A nanobody against the helical face of an acyl carrier protein

The site on this acyl carrier protein from Algoriphagus poses a problem of mixed chemistry. Its helices expose phenylalanines and isoleucines beside lysines, an aspartate and several threonines, so a binder must cover nonpolar surface while accommodating polar groups that would otherwise face water.

Target sequence: MDDTVQTTKEKILETIIGILKKQKRFKDFEITGKTHLDRDLKMNAVEIAKFARGMEVSFGIQITSNTMVFLRDMESLVFYIDTQIFKKITQV

Starting nanobody: DVQLVESGGGLVQPGGSLRLSCAASGDTSGILVMGWYRQAPGKQRELVATISWSGNTKYADSVKGRFTISRDNAKNTVYLQMNSLRPEDTAVYYCNAISLVSLPLLLDYWGQGTLVTVSS

This is the structural model for those sequences.
Amino acid sequence: MDDTVQTTKEKILETIIGILKKQKRFKDFEITGKTHLDRDLKMNAVEIAKFARGMEVSFGIQITSNTMVFLRDMESLVFYIDTQIFKKITQV
Amino acid sequence: DVQLVESGGGLVQPGGSLRLSCAASGDTSGILVMGWYRQAPGKQRELVATISWSGNTKYADSVKGRFTISRDNAKNTVYLQMNSLRPEDTAVYYCNAISLVSLPLLLDYWGQGTLVTVSS
């Protein structure tokens, strides 16, 4: 089987990287699913809030400040975004 | 563009089992949720079960404990294992996929349906 099609995980990841890179400081960073918000990007509270707001607007979901404390890398955010979209679509 | 093809429907006696399959093809990279809906004659289409690509599930109360949804992300295929079938499960079962096309745009895709008849 030839799996040349981009996965759903990769599509969500690409999207949130784009949102993050709207902040000038991160524009030229190499960001992957394994990139940590604190360890690798050294994001401060303002930068985290802007990123969370960008994701809320782009995906039509709510993201609490407590959520951003617990989700420390891009891949964790991808799974969280998936869960929130699923809840929105299915109204759980 | 996504195409959905259902299979596995048929005639079964009460208490029996069937396994439905739905294969997605085309531009499947953005498929977030796949699931099954059903419509009996004269009734509205209703949710049976849904599953996200990461494994979150939701079931209609009427099928909990009897039906199981699963998903093979590598094949973009969703399965519905239907056990302990009852006459009231008789319906056309439709596969549904919800795809992220461009934010915030989500598009629904539907299959043509597969008939399940539960009859003594």

All structures and outcomes here are computational predictions, and none has been measured by experiment. Residues are numbered sequentially along each chain, without an antibody numbering scheme, and replacements are always in the binder.

In the starting model, the binder's CDR1 loop lies by target T8, CDR2 covers target D82 and F86, and CDR3 reaches target F59 and I89. This design serves as the first best design so far, and each variant is built on and compared with whichever holds that place.

The first variant combines I51T, T57D and L100S. Binder I51 and T57 only graze target F86, while the backbone of L100 hydrogen-bonds to target K11. The variant ranks far lower and is discarded. The calculation finds no reliable pose, so new contacts cannot be read. Exchanging two nonpolar side chains for polar ones may weaken the support of the loops.

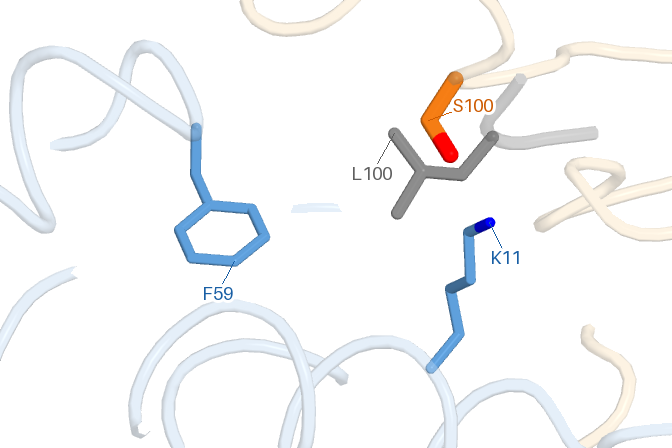
L100S beside target K11 and F59, with the old side chain gray, the new one orange and target residues blue. Throughout, dashed lines are the polar contacts of just the one model drawn; a bond that most other predictions lack is treated as absent in the text.

Next come N56L, P104G and L106Y. Binder N56 hydrogen-bonds to target T83 and rests on F86, P104 brushes target S58, and L106 lies against target I89. The modelled interaction gets much stronger, and all three are carried forward. L56 packs against target T83 and F86, G104 forms a backbone-to-backbone hydrogen bond with target S58, and Y106 contacts target F59 and I85 while hydrogen-bonding to the F59 backbone. Binder L100 trades its bond to target K11 for packing on F59. Leucine plausibly suits the aromatic surface, and glycine may let CDR3 settle, but their shares cannot be separated from the tyrosine's.

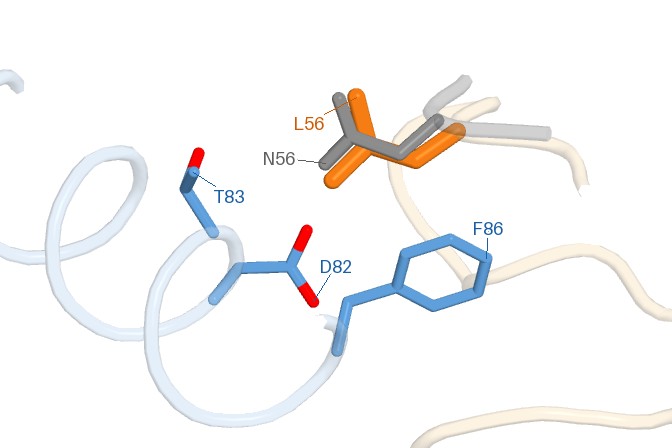
N56L with target D82, T83 and F86.

T50E and G104I alter a threonine that rests on target F86 and the glycine bonded to target S58. The pair is predicted to be severely damaging and is dropped. No dependable complex emerges. Glutamate would put a charge against a phenyl ring, and isoleucine would restrict the backbone, so either could be responsible.

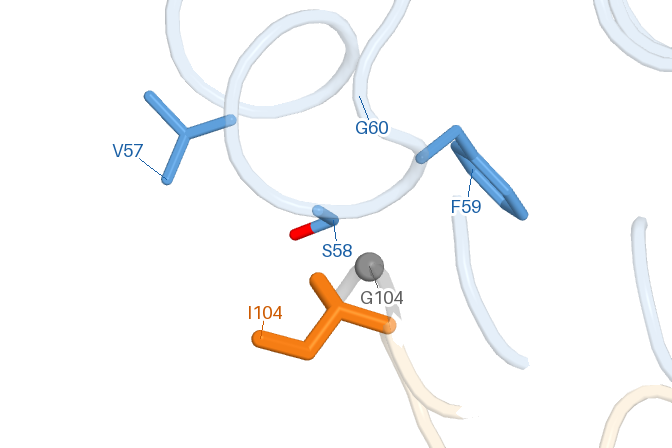
G104I near target V57, S58, F59 and G60.

Another variant carries I31Q, W53H and L56R. The backbone of binder I31 bonds to target T8, and L56 covers target T83 and F86. W53 touches target T8, K9, I12, V78 and F79 and hydrogen-bonds to D82. The calculation strongly disfavors this set, which is not kept. The binder's position becomes uncertain, perhaps because all three replacements make nonpolar positions more polar.

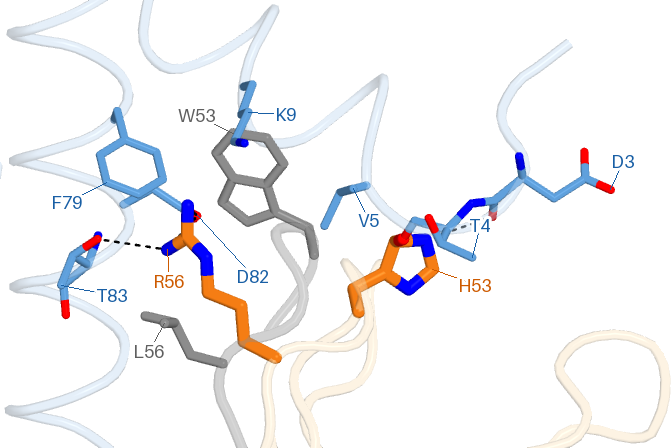
W53H and L56R among target residues including K9, F79, D82 and T83.

S54V replaces a serine that touches target F79 and hydrogen-bonds to D82, while L100P replaces the leucine on target F59. Together they rank far lower and are set aside. Without a trustworthy pose the cause stays open, although proline could distort CDR3 and valine branches close to the backbone of a tight turn.

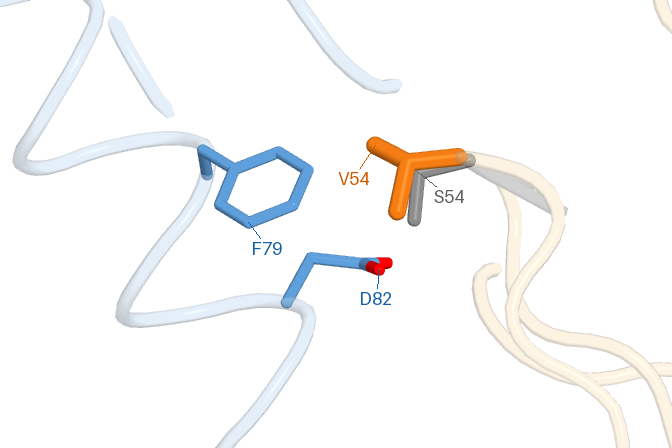
S54V beside target F79 and D82.

S29R, S54R and L56F are then tried together. Binder S29 touches target T7 and bonds through its backbone to T8, S54 bonds to target D82, and L56 sits on target T83 and F86. The modelled interaction gets much weaker, so the best design so far stands. No convincing arrangement is found. The arginines may be repelled by target K9 and K11.

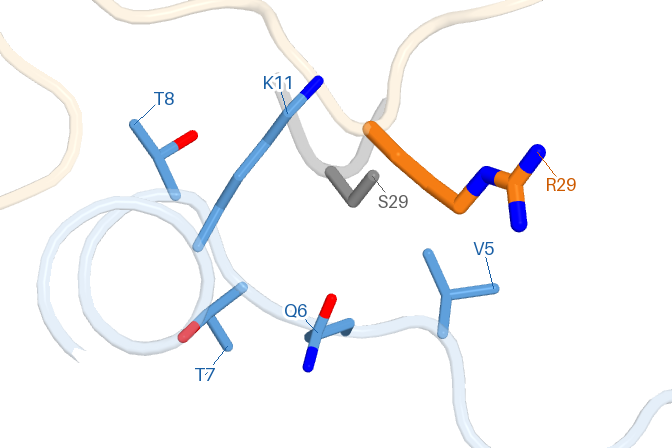
S29R with target V5, Q6, T7, T8 and K11.

G30R and I51L change residues at the margins: G30 is just within reach of target T8 and K11, and I51 of target F86. This variant falls far down the ranking and is abandoned. It has no credible pose, and the slight original contacts do not explain why. Charge repulsion or disturbed packing within the nanobody is possible.

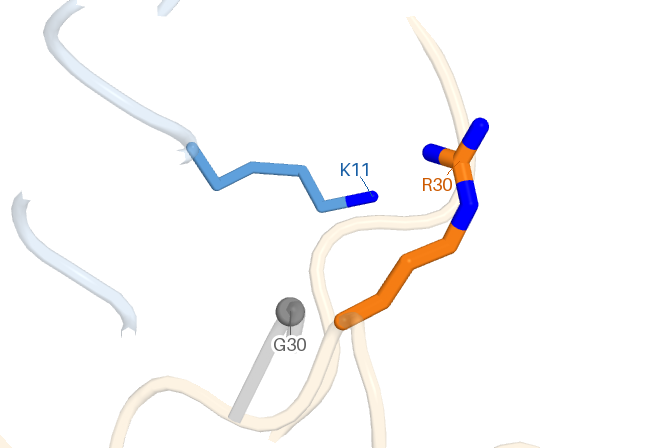
G30R next to target K11.

G30N and G104Y replace two glycines, one near target T8 and K11, the other bonded to target S58. The predicted effect is very damaging, and both glycines stay. The complex cannot be modelled reliably. Position 104 may lack room for a ring, though the asparagine could also contribute.

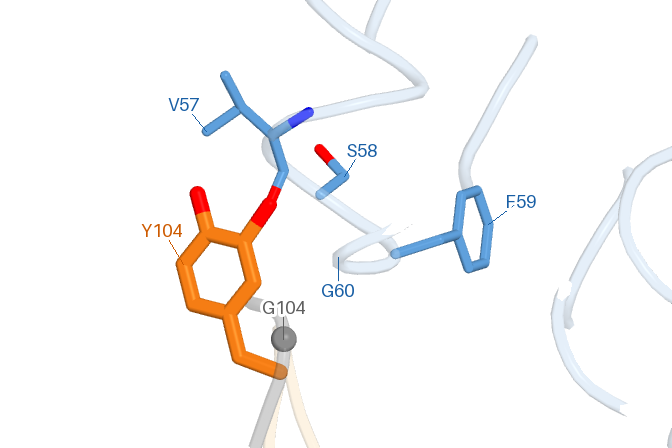
G104Y near target V57, S58, F59 and G60.

W53I and Y106N exchange the tryptophan lying between target K9, I12, V78 and D82, and the tyrosine on target F59 and I85. The calculation heavily disfavors the pair, and neither is retained. No secure placement results. Removing an aromatic ring from both CDR2 and CDR3 probably leaves too little surface to hold the binder.

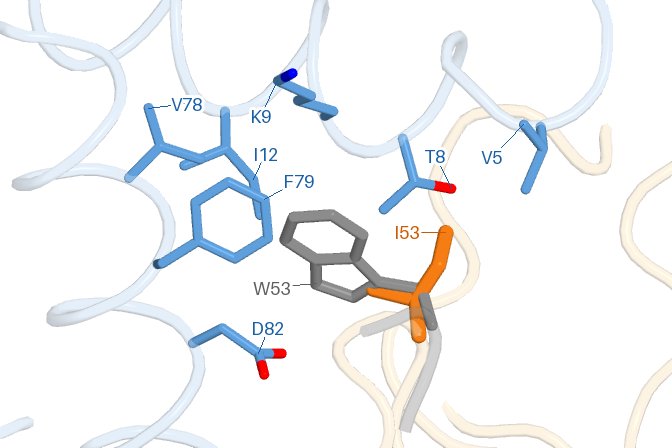
W53I, laid onto the earlier design's pose, with target residues including T8, K9, I12, V78 and D82.

The next combination is S29G, I98A and G104I. Binder S29 lies by target T7 and T8, I98 packs against target I89, and G104 bonds to target S58. It ranks far lower and goes no further. The pose is unresolved. Alanine would cover less of target I89, and G104I now appears in two poor variants, though never alone.

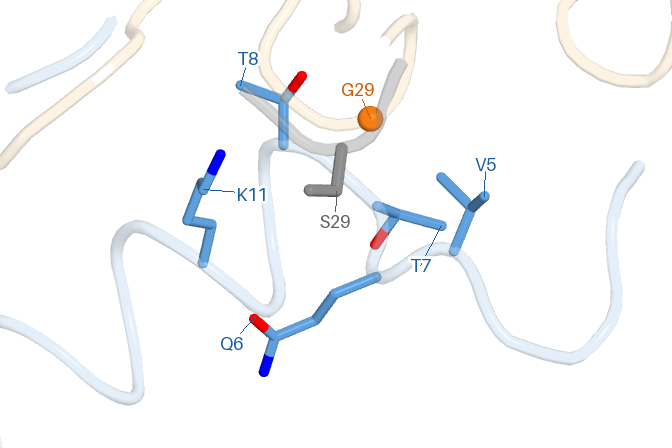
S29G with target V5, Q6, T7, T8 and K11.

I51T, S54P and G104E affect a glancing contact with target F86 and the hydrogen bonds to target D82 and S58. The modelled interaction weakens sharply, and the variant is rejected. With no reliable structure, one can only infer that adding a proline and removing a glycine may strain both loops.

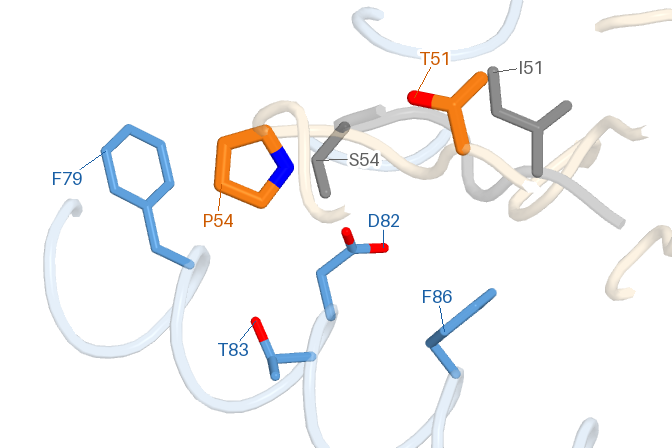
S54P and I51T near target F79, D82, T83 and F86.

G30S and W53F revisit the glycine skirting target T8 and K11 and the tryptophan that bonds to target D82 amid broad packing. The pair is predicted to be advantageous and becomes the best design so far. S30 hardly reaches target K11. F53 still packs on target T8, K9, I12, V78 and D82, but loses the hydrogen bond and the contact with F79, which binder L56 picks up. The tryptophan's bond is thus dispensable in the model. A compact, nonpolar ring may fit better, although the serine could share the credit.

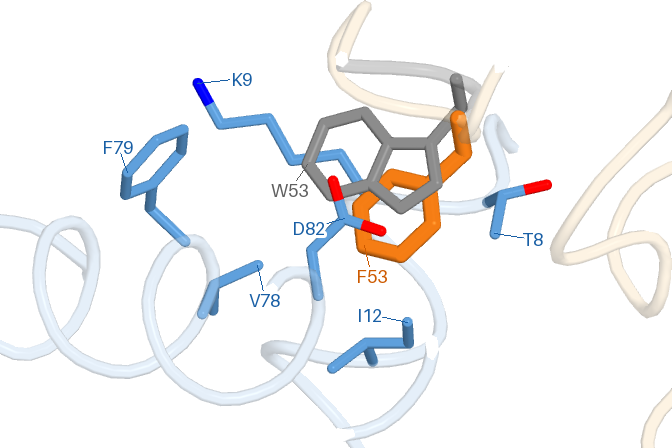
W53F among target T8, K9, I12, V78, F79 and D82.

S52Y and L56H follow. Binder S52 hydrogen-bonds to target D82 and touches F86, while L56 now spans target F79, D82, T83 and F86. The result ranks far lower and is not adopted. The calculation cannot place it with confidence. Tyrosine is probably too large for the serine's space, and histidine is more polar than leucine.

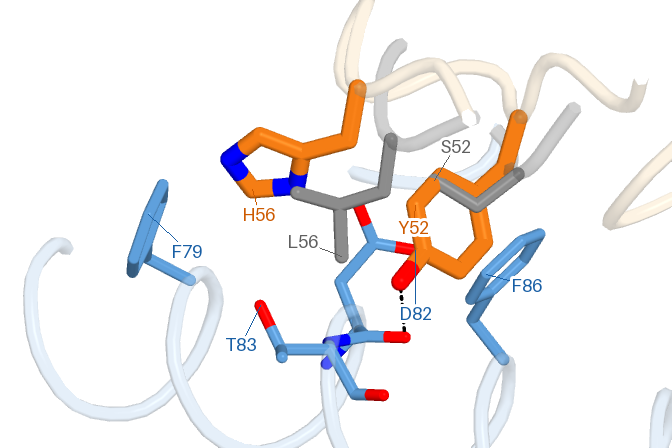
S52Y and L56H with target F79, D82, T83 and F86.

S54L and L103G replace a serine bonded to target D82 and a leucine resting on target S58. The calculation favors this variant, and both replacements are kept. L54 packs against target K9, V78, F79 and D82, and its backbone hydrogen-bonds to D82. G103 only skims target V57. Binder T28 gains a backbone bond to target T8, while G104 loses its bond to target S58. Leucine probably adds nonpolar coverage while the backbone satisfies the aspartate. Valine, arginine and proline may lack the shape or chemistry for this, but each of these four replacements came with other changes.

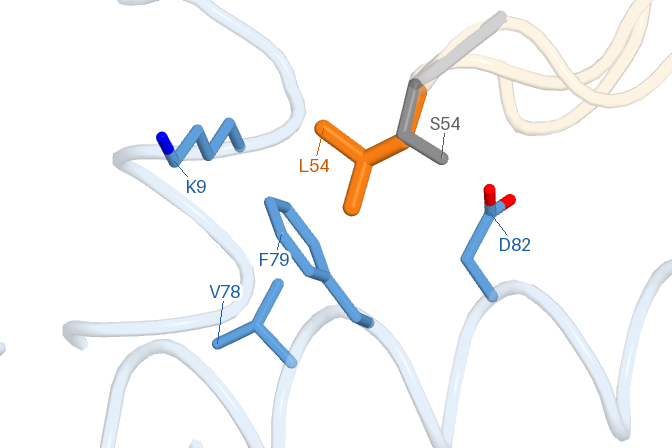
S54L against target K9, V78, F79 and D82.

S29D and S30T both lie in CDR1. Binder S29 touches target Q6 and K11 and bonds through its backbone to T8, while S30 grazes target T8 and K11. The pair is predicted to be tolerated, with essentially no change in rank, so the serines remain. D29 preserves the contacts and adds a salt bridge to target K11, and T30 stays peripheral. An exposed ion pair may gain little because water already solvates both charges.

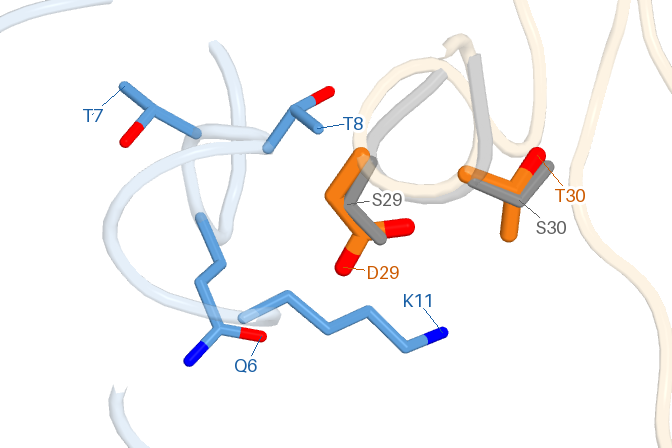
S29D and S30T beside target Q6, T7, T8 and K11.

K58G and G103T replace a lysine that lies along target F86, T90 and V92, bonding to the T90 backbone, and the glycine near target V57. The modelled interaction gets weaker, and the pair is left out. G58 scarcely meets target F86. T103 packs on target V57 and G104 regains its bond to target S58, but S29 loses its packing on target Q6 and K11. The gains apparently do not repay the losses, chiefly the lysine's long nonpolar stem and bonding tip.

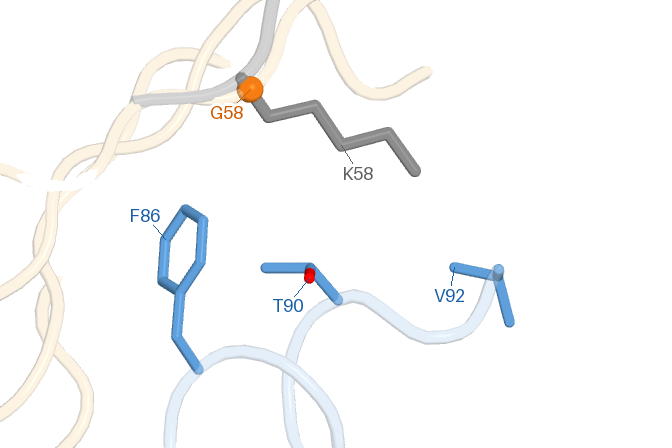
K58G with target F86, T90 and V92.

The best design overall carries G30S, W53F, S54L, N56L, L103G, P104G and L106Y. It ranks far above the start, and its interface is predicted with confidence.

Final nanobody: DVQLVESGGGLVQPGGSLRLSCAASGDTSSILVMGWYRQAPGKQRELVATISFLGLTKYADSVKGRFTISRDNAKNTVYLQMNSLRPEDTAVYYCNAISLVSGGLYLDYWGQGTLVTVSS

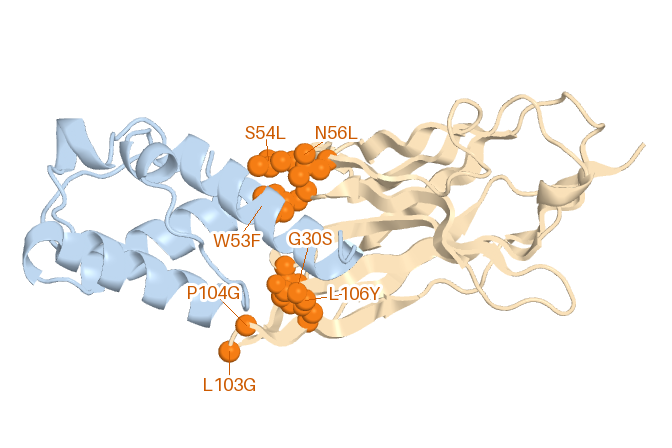
The whole final complex, with the target pale blue, the binder pale orange and side chains that differ from the start as orange spheres.

Against this target, the predictions favor nonpolar coverage with a few well-placed hydrogen bonds. CDR2 carries much of the interface: a nonpolar aromatic ring at binder 53 between target T8, K9, I12 and V78, leucines at 54 and 56 over target F79 and F86, and a small serine at 52 bonding to target D82. Binder K58 adds a long side chain reaching target T90. In CDR3, the favored design has I98 on target I89, L100 on target F59, a tyrosine at 106 bonding to the target F59 backbone, and glycines at 103 and 104. CDR1 holds target T8 through its backbone, and a salt bridge to target K11 brings no evident gain.

The predictions disfavor variants with arginine near the target's lysines, charge or bulk crowded against target F86, proline at binder 54 or 100, large side chains at 104, or no ring at 53 or 106. Because every variant changes several residues at once, these preferences describe combinations more securely than any single replacement.